Interviewer: How does a small helical binder cover a surface where greasy side chains lie among charged ones? That is the problem posed by our target, a Nif11 domain-containing protein from Cyanophyceae.

The target sequence: MTNKNAAQLFKAVQQDQVLKERLKAATDSEAFIRIATLAGYDFTIEELQTELSKMSSEELAAIVNPGVAPRLHIIPR

The starting 69-residue minibinder: PSEAEMERAVLRRLRGYSAREVTEQGAFDAFSVLLEGEDSPLSPQEAAEEAQMIFRVHARIARRIAAAQ

Here is the predicted structure of the unmutated complex.
Amino acid sequence: MTNKNAAQLFKAVQQDQVLKERLKAATDSEAFIRIATLAGYDFTIEELQTELSKMSSEELAAIVNPGVAPRLHIIPR
Amino acid sequence: PSEAEMERAVLRRLRGYSAREVTEQGAFDAFSVLLEGEDSPLSPQEAAEEAQMIFRVHARIARRIAAAQ
């Protein structure tokens, strides 16, 4: 049996804005895990913690802004 | 705030919580920081560092609680 895990969730939120927005709407950890389960991920909060602790600050920053420029009031270039 | 200041605040706020409850709160809070995106005043790098600090602090506290039980 192949289940998607927490590491795969982190990759998915970088490329799937709908999933990211649904996870942002979670009001507590139970809702967060339920949304992830409905999207096909099977992990515990402990697994999520473990995966986050393995990631570098650059990898985590990619979750925050996976292709969007930093918030600037000036158009770059 | 420093990591030590956050640890003291978390210990105060989560007094009486089980190790599992502390872990769950830490994971949720840290990931919420990462997902805020444009709604946060933090840069992506600042958000990543904040999330890492939140996780470290909560993980450390949870391990202490589990070891005492």

Designer: It has to bury nonpolar surface without stranding charges, and this binder brings its second and third helices to the task. All structures and binding effects here are computed, not measured.

Interviewer: What does the first round, Phe28→Tyr/Phe31→Tyr/Asp39→Asn, do?

Designer: It ranks lower than the start, which remains the parent sequence. In the binder's second helix, Phe28 lies against target residues Ala26 to Ser29, Phe31 meets target Leu9, Phe10 and Phe32, and Asp39 pairs with target Lys24. The variant cannot be placed reliably, so buried hydroxyls and a lost charge are only possible causes.

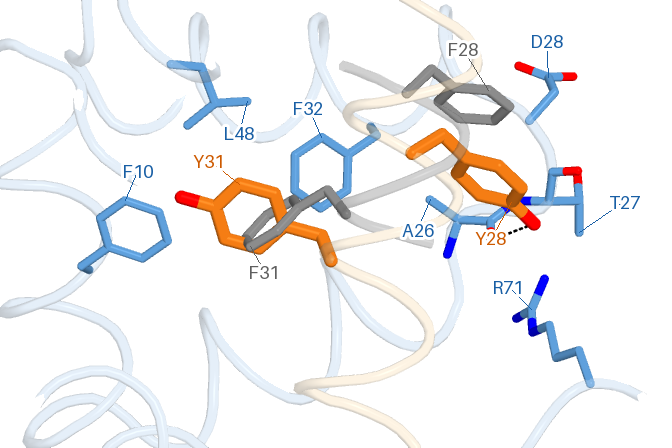
Phe28→Tyr/Phe31→Tyr near target Phe10, Ala26 and Phe32, with old side chains gray, new ones orange and target residues blue. Here and below, any dashes link polar atoms that lie close in one sampled model; the text counts only contacts that most of the models share.

Interviewer: And Glu36→His, in the same helix?

Designer: That is predicted to boost binding, and it is kept. Glutamate only grazes target Lys24, whereas histidine rests on it and hydrogen-bonds to its backbone. Binder Glu38 also gains a hydrogen bond to target Gln17 and salt bridges to target Lys20 and Lys24, so some benefit may be indirect.

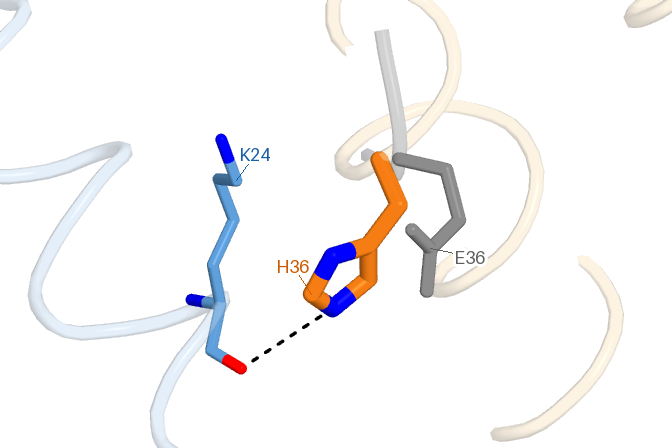
Glu36→His beside target Lys24.

Interviewer: What about His36→Trp?

Designer: Predicted affinity is lower. Tryptophan keeps both contacts with target Lys24, but the binder shifts. Its Phe31 gains target Leu9, while its Glu38 loses target Gln17 and Lys20. The larger ring seems to unsettle the neighboring polar network.

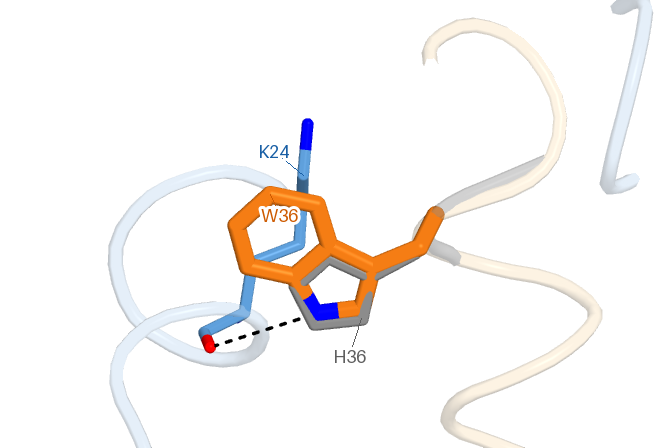
His36→Trp beside target Lys24.

Interviewer: How does Glu24→Leu/Glu38→Lys/Asp39→Gly fare?

Designer: It is expected to hurt. Binder Leu24 adds target Ser29 and Ile33 to the existing contact with target Ile45, but positions 38 and 39 give up their salt bridges, and binder Ala27 leaves target Gln49. Losing acids opposite two lysines is a plausible cause, though no mutation is isolated.

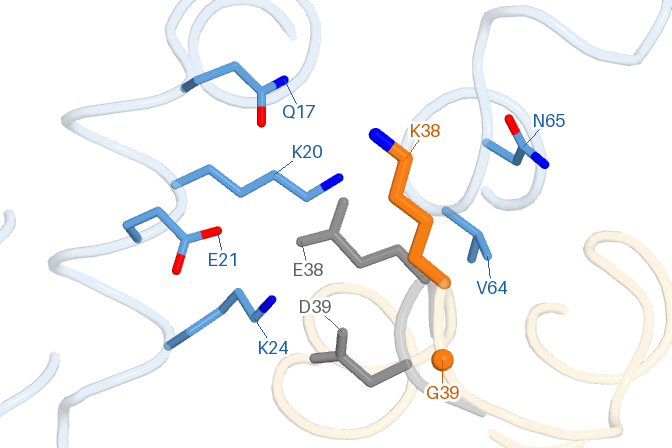
Glu38→Lys/Asp39→Gly with target Gln17, Lys20, Lys24 and Val64.

Interviewer: And Glu38→Tyr alone?

Designer: It ranks lower. Tyrosine lies against target Asn65, abandoning the glutamate's polar partners. The binder shifts, gaining a contact with target Val64 but losing others with target Leu52 and Ser57. A neutral ring apparently cannot replace the carboxylate.

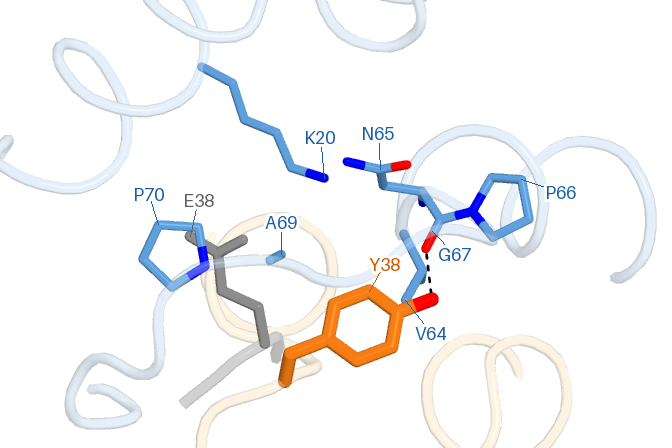
Glu38→Tyr with target Lys20, Val64 and Asn65.

Interviewer: What comes of Phe31→Met?

Designer: It is computed to be favorable and joins the parent sequence. Methionine retains target Phe10, Phe32 and Leu52, and trades target Ile63 for Leu48. Binder Glu38 also settles against target Lys20. A flexible nonpolar chain may fit this hollow better than a rigid ring.

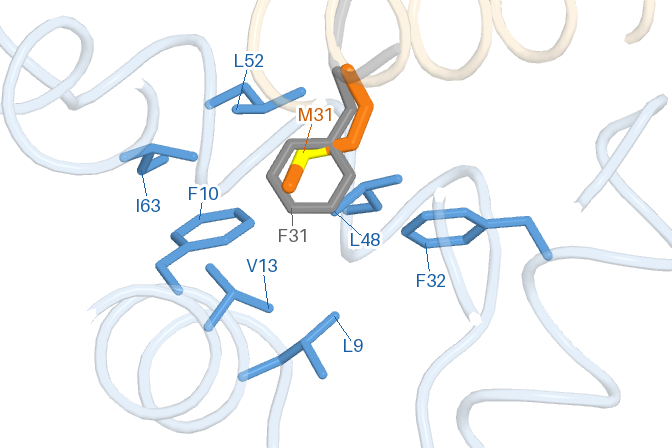
Phe31→Met among target Phe10, Phe32, Leu48 and Leu52.

Interviewer: One helical turn along, Leu34→Phe?

Designer: Predicted affinity is far lower. The leucine nestles against target Leu60, Ile63 and Val64, while phenylalanine yields no dependable binding arrangement. Both are hydrophobic, so size or shape is the likely trouble.

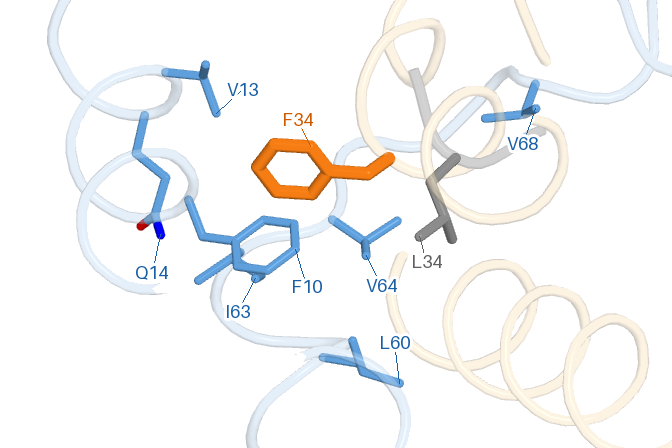
Leu34→Phe near target Leu60, Ile63 and Val64.

Interviewer: What about Leu35→Asn/Ala48→Gly/Gln52→Asn?

Designer: This round ranks far lower, with no trustworthy model of the complex. In the parent sequence, Leu35 touches target Val13, Lys20 and Leu23, while Ala48 and Gln52, on the binder's third helix, both meet target Ser57 and Leu60. Each mutation removes nonpolar surface, which could loosen both helices.

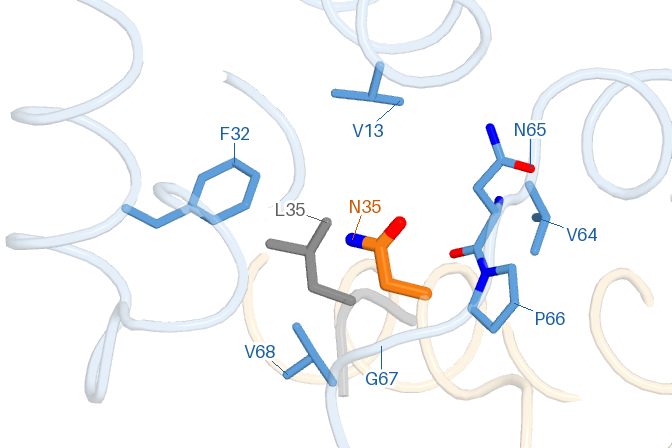
Leu35→Asn with target Val13, Phe32 and Val64.

Interviewer: And Arg20→Lys/Phe28→Asn/Leu35→Ala?

Designer: Together they are predicted to diminish binding greatly. Binder Arg20 normally forms a salt bridge with target Glu46. Lysine preserves the charge, so I suspect the loss of two large hydrophobic side chains, but the variant's placement is too uncertain to tell.

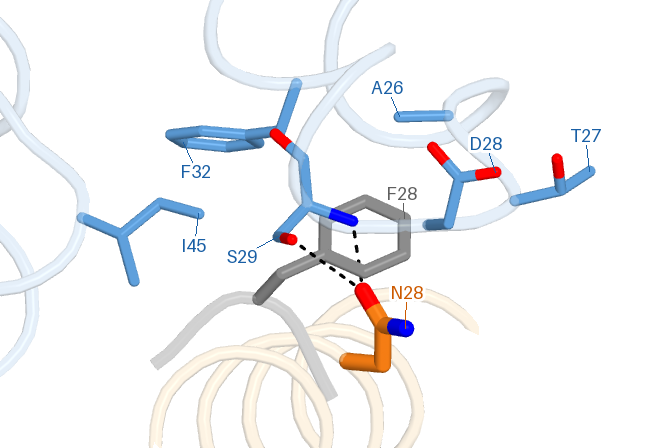
Phe28→Asn near target Ala26, Thr27, Asp28, Ser29 and Phe32.

Interviewer: How does Leu35→Trp do?

Designer: It is expected to hurt badly, and no convincing complex emerges. The space between target Val13, Lys20 and Leu23 accommodates leucine but is probably too tight for an indole.

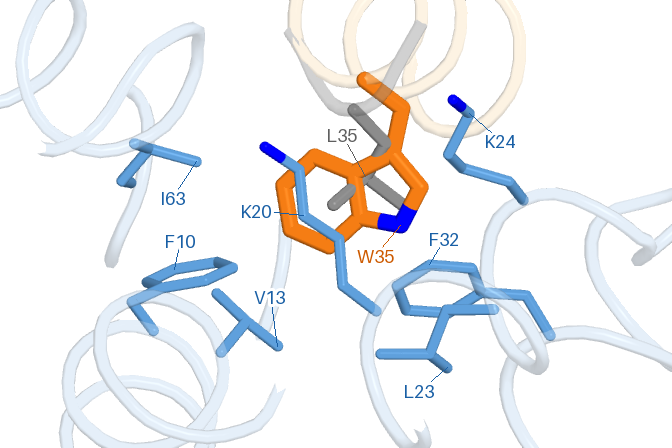
Leu35→Trp among target Val13, Lys20 and Leu23.

Interviewer: In the third helix, Glu49→Arg?

Designer: Predicted affinity is essentially unchanged, so the parent sequence stands. Neither side chain holds a lasting contact with the target, which may explain why charge reversal is tolerated. Binder Gln45 loses its hydrogen bond to target Ser57 at no evident cost.

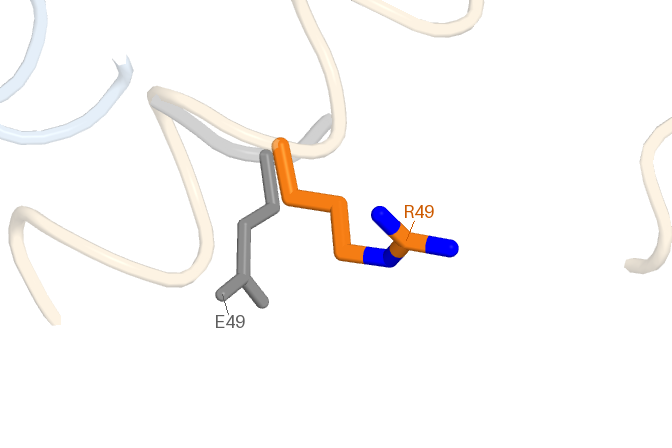
Glu49→Arg, with no target residue near enough to draw.

Interviewer: And nearby, Ala47→Val?

Designer: It ranks higher and is carried forward. Both residues touch target Val64, and valine may cover it more fully. However, binder Leu34 loses its own contact with that residue, so the contacts do not clearly explain the gain.

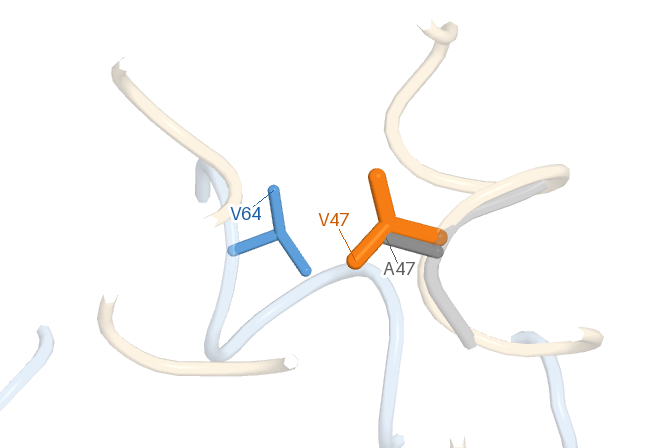
Ala47→Val beside target Val64.

Interviewer: What does Glu38→Leu do?

Designer: It is computed to be strongly unfavorable. Leucine finds target Val64 but forfeits the bonds to target Gln17, Lys20 and Lys24. Those interactions evidently outweigh any repulsion the glutamate feels from nearby target Glu21.

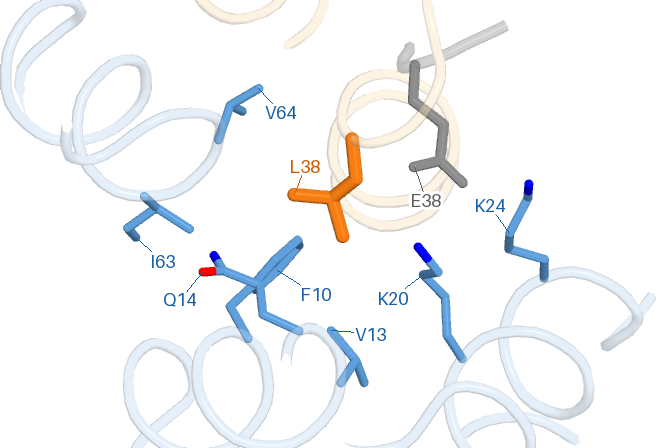
Glu38→Leu with target Lys20, Lys24 and Val64.

Interviewer: And His36→Arg/Glu38→Ser/Gln45→Arg?

Designer: The combination is predicted to diminish binding. Binder Arg36 preserves histidine's contacts, and binder Arg45 keeps the bond to target Ser57 while adding a salt bridge to target Glu58. Serine, though, merely brushes target Lys24 and Val64. Losing the glutamate is the likeliest cause, given the single mutations there.

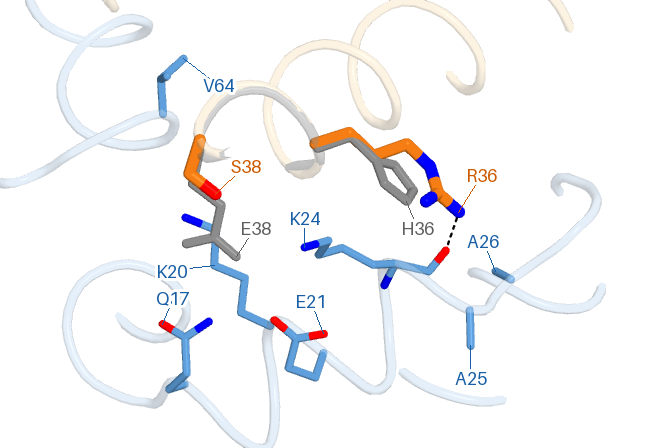
His36→Arg/Glu38→Ser with target Gln17, Lys20 and Lys24.

Interviewer: How about Gln45→Glu/Glu50→Thr/Phe55→Leu?

Designer: Predicted affinity is much higher, and this becomes the parent sequence. All three lie in the binder's third helix. Glu45 drops the hydrogen bond to target Ser57 and only skims target Ala61. Position 50 has no stable partner before or after. Leu55 keeps target Leu52 but loses target Gln49 and Ser53. These thinner contacts do not explain the gain, and no single mutation can take the credit.

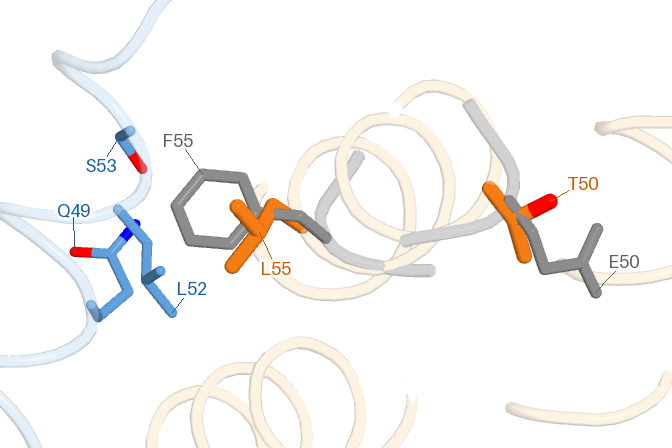
Glu50→Thr/Phe55→Leu with target Gln49, Leu52 and Ser53.

Interviewer: What happens with Leu35→Thr?

Designer: It is expected to hurt. Threonine loses leucine's packing against target Val13 and Leu23 and scarcely reaches target Lys20 and Lys24. It is probably too short and polar to fill the space.

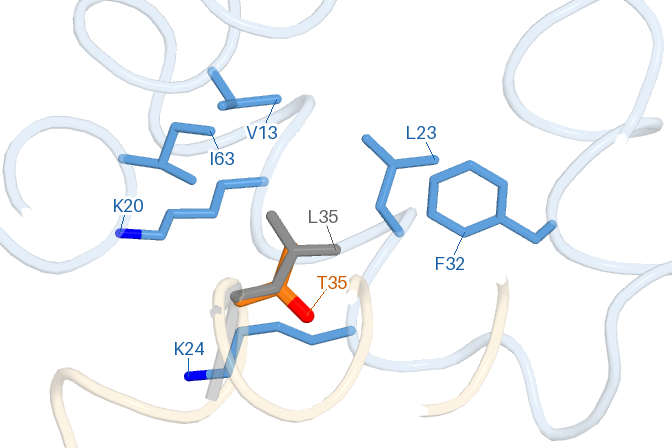
Leu35→Thr near target Val13, Lys20, Leu23 and Lys24.

Interviewer: And Arg20→Leu/Ala30→Leu/Leu35→Glu?

Designer: That round ranks far lower, and the binder has no well-defined position. It removes the charge that pairs with target Glu46, enlarges an alanine that just grazes target Leu52, and puts an acid where leucine meets target Val13 and Leu23. Any of these could contribute.

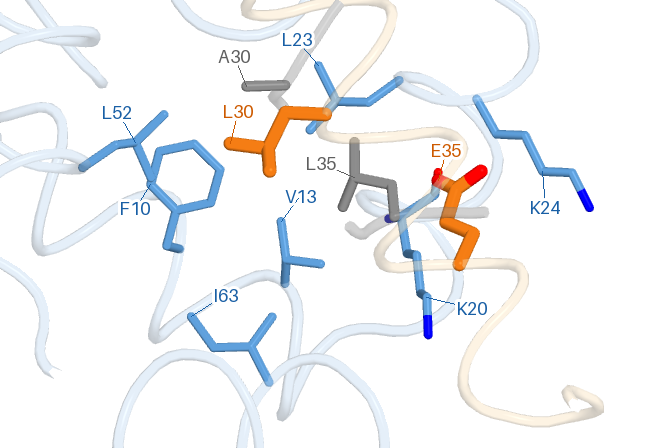
Ala30→Leu/Leu35→Glu with target Val13, Lys20, Leu23 and Leu52.

Interviewer: Which design comes out best overall?

Designer: The one carrying Phe31→Met/Glu36→His/Gln45→Glu/Ala47→Val/Glu50→Thr/Phe55→Leu. It ranks far higher than the start, and its interface is predicted with confidence.

Its sequence: PSEAEMERAVLRRLRGYSAREVTEQGAFDAMSVLLHGEDSPLSPEEVAETAQMILRVHARIARRIAAAQ

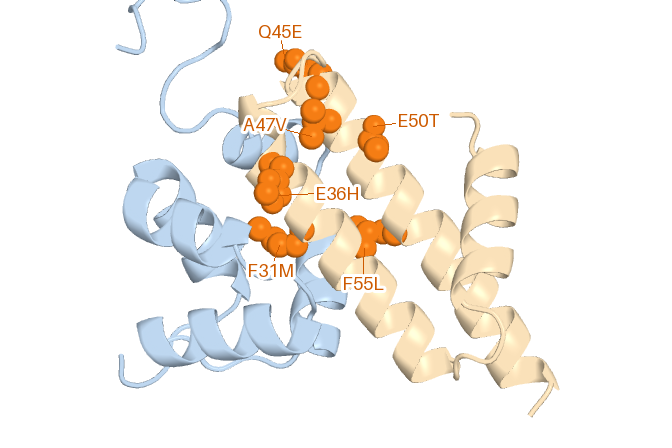
The final complex, with the target pale blue, the binder pale orange and side chains that differ from the start as orange spheres.

Interviewer: So what does this target want from a binder?

Designer: The predictions favor a closely fitted hydrophobic core on the binder's second helix: flexible Met31 against target Phe10 and Phe32, Leu34 against target Leu60 and Ile63, and Leu35 against target Val13 and Leu23. Binder Phe28 covers the target's loop around Thr27, though it is never varied alone.

Beside that core, they favor binder His36 at the backbone of target Lys24, and binder Glu38 facing target Gln17, Lys20 and Lys24. Binder Asp39 and Arg20 add salt bridges whose separate value is unknown. On the third helix, they favor Val47 against target Val64, along with binder Glu45, Thr50 and Leu55 as a set.

They argue against the bulkier aromatics tried at binder positions 34, 35 and 36, a short polar residue at 35, and giving up the acid at 38.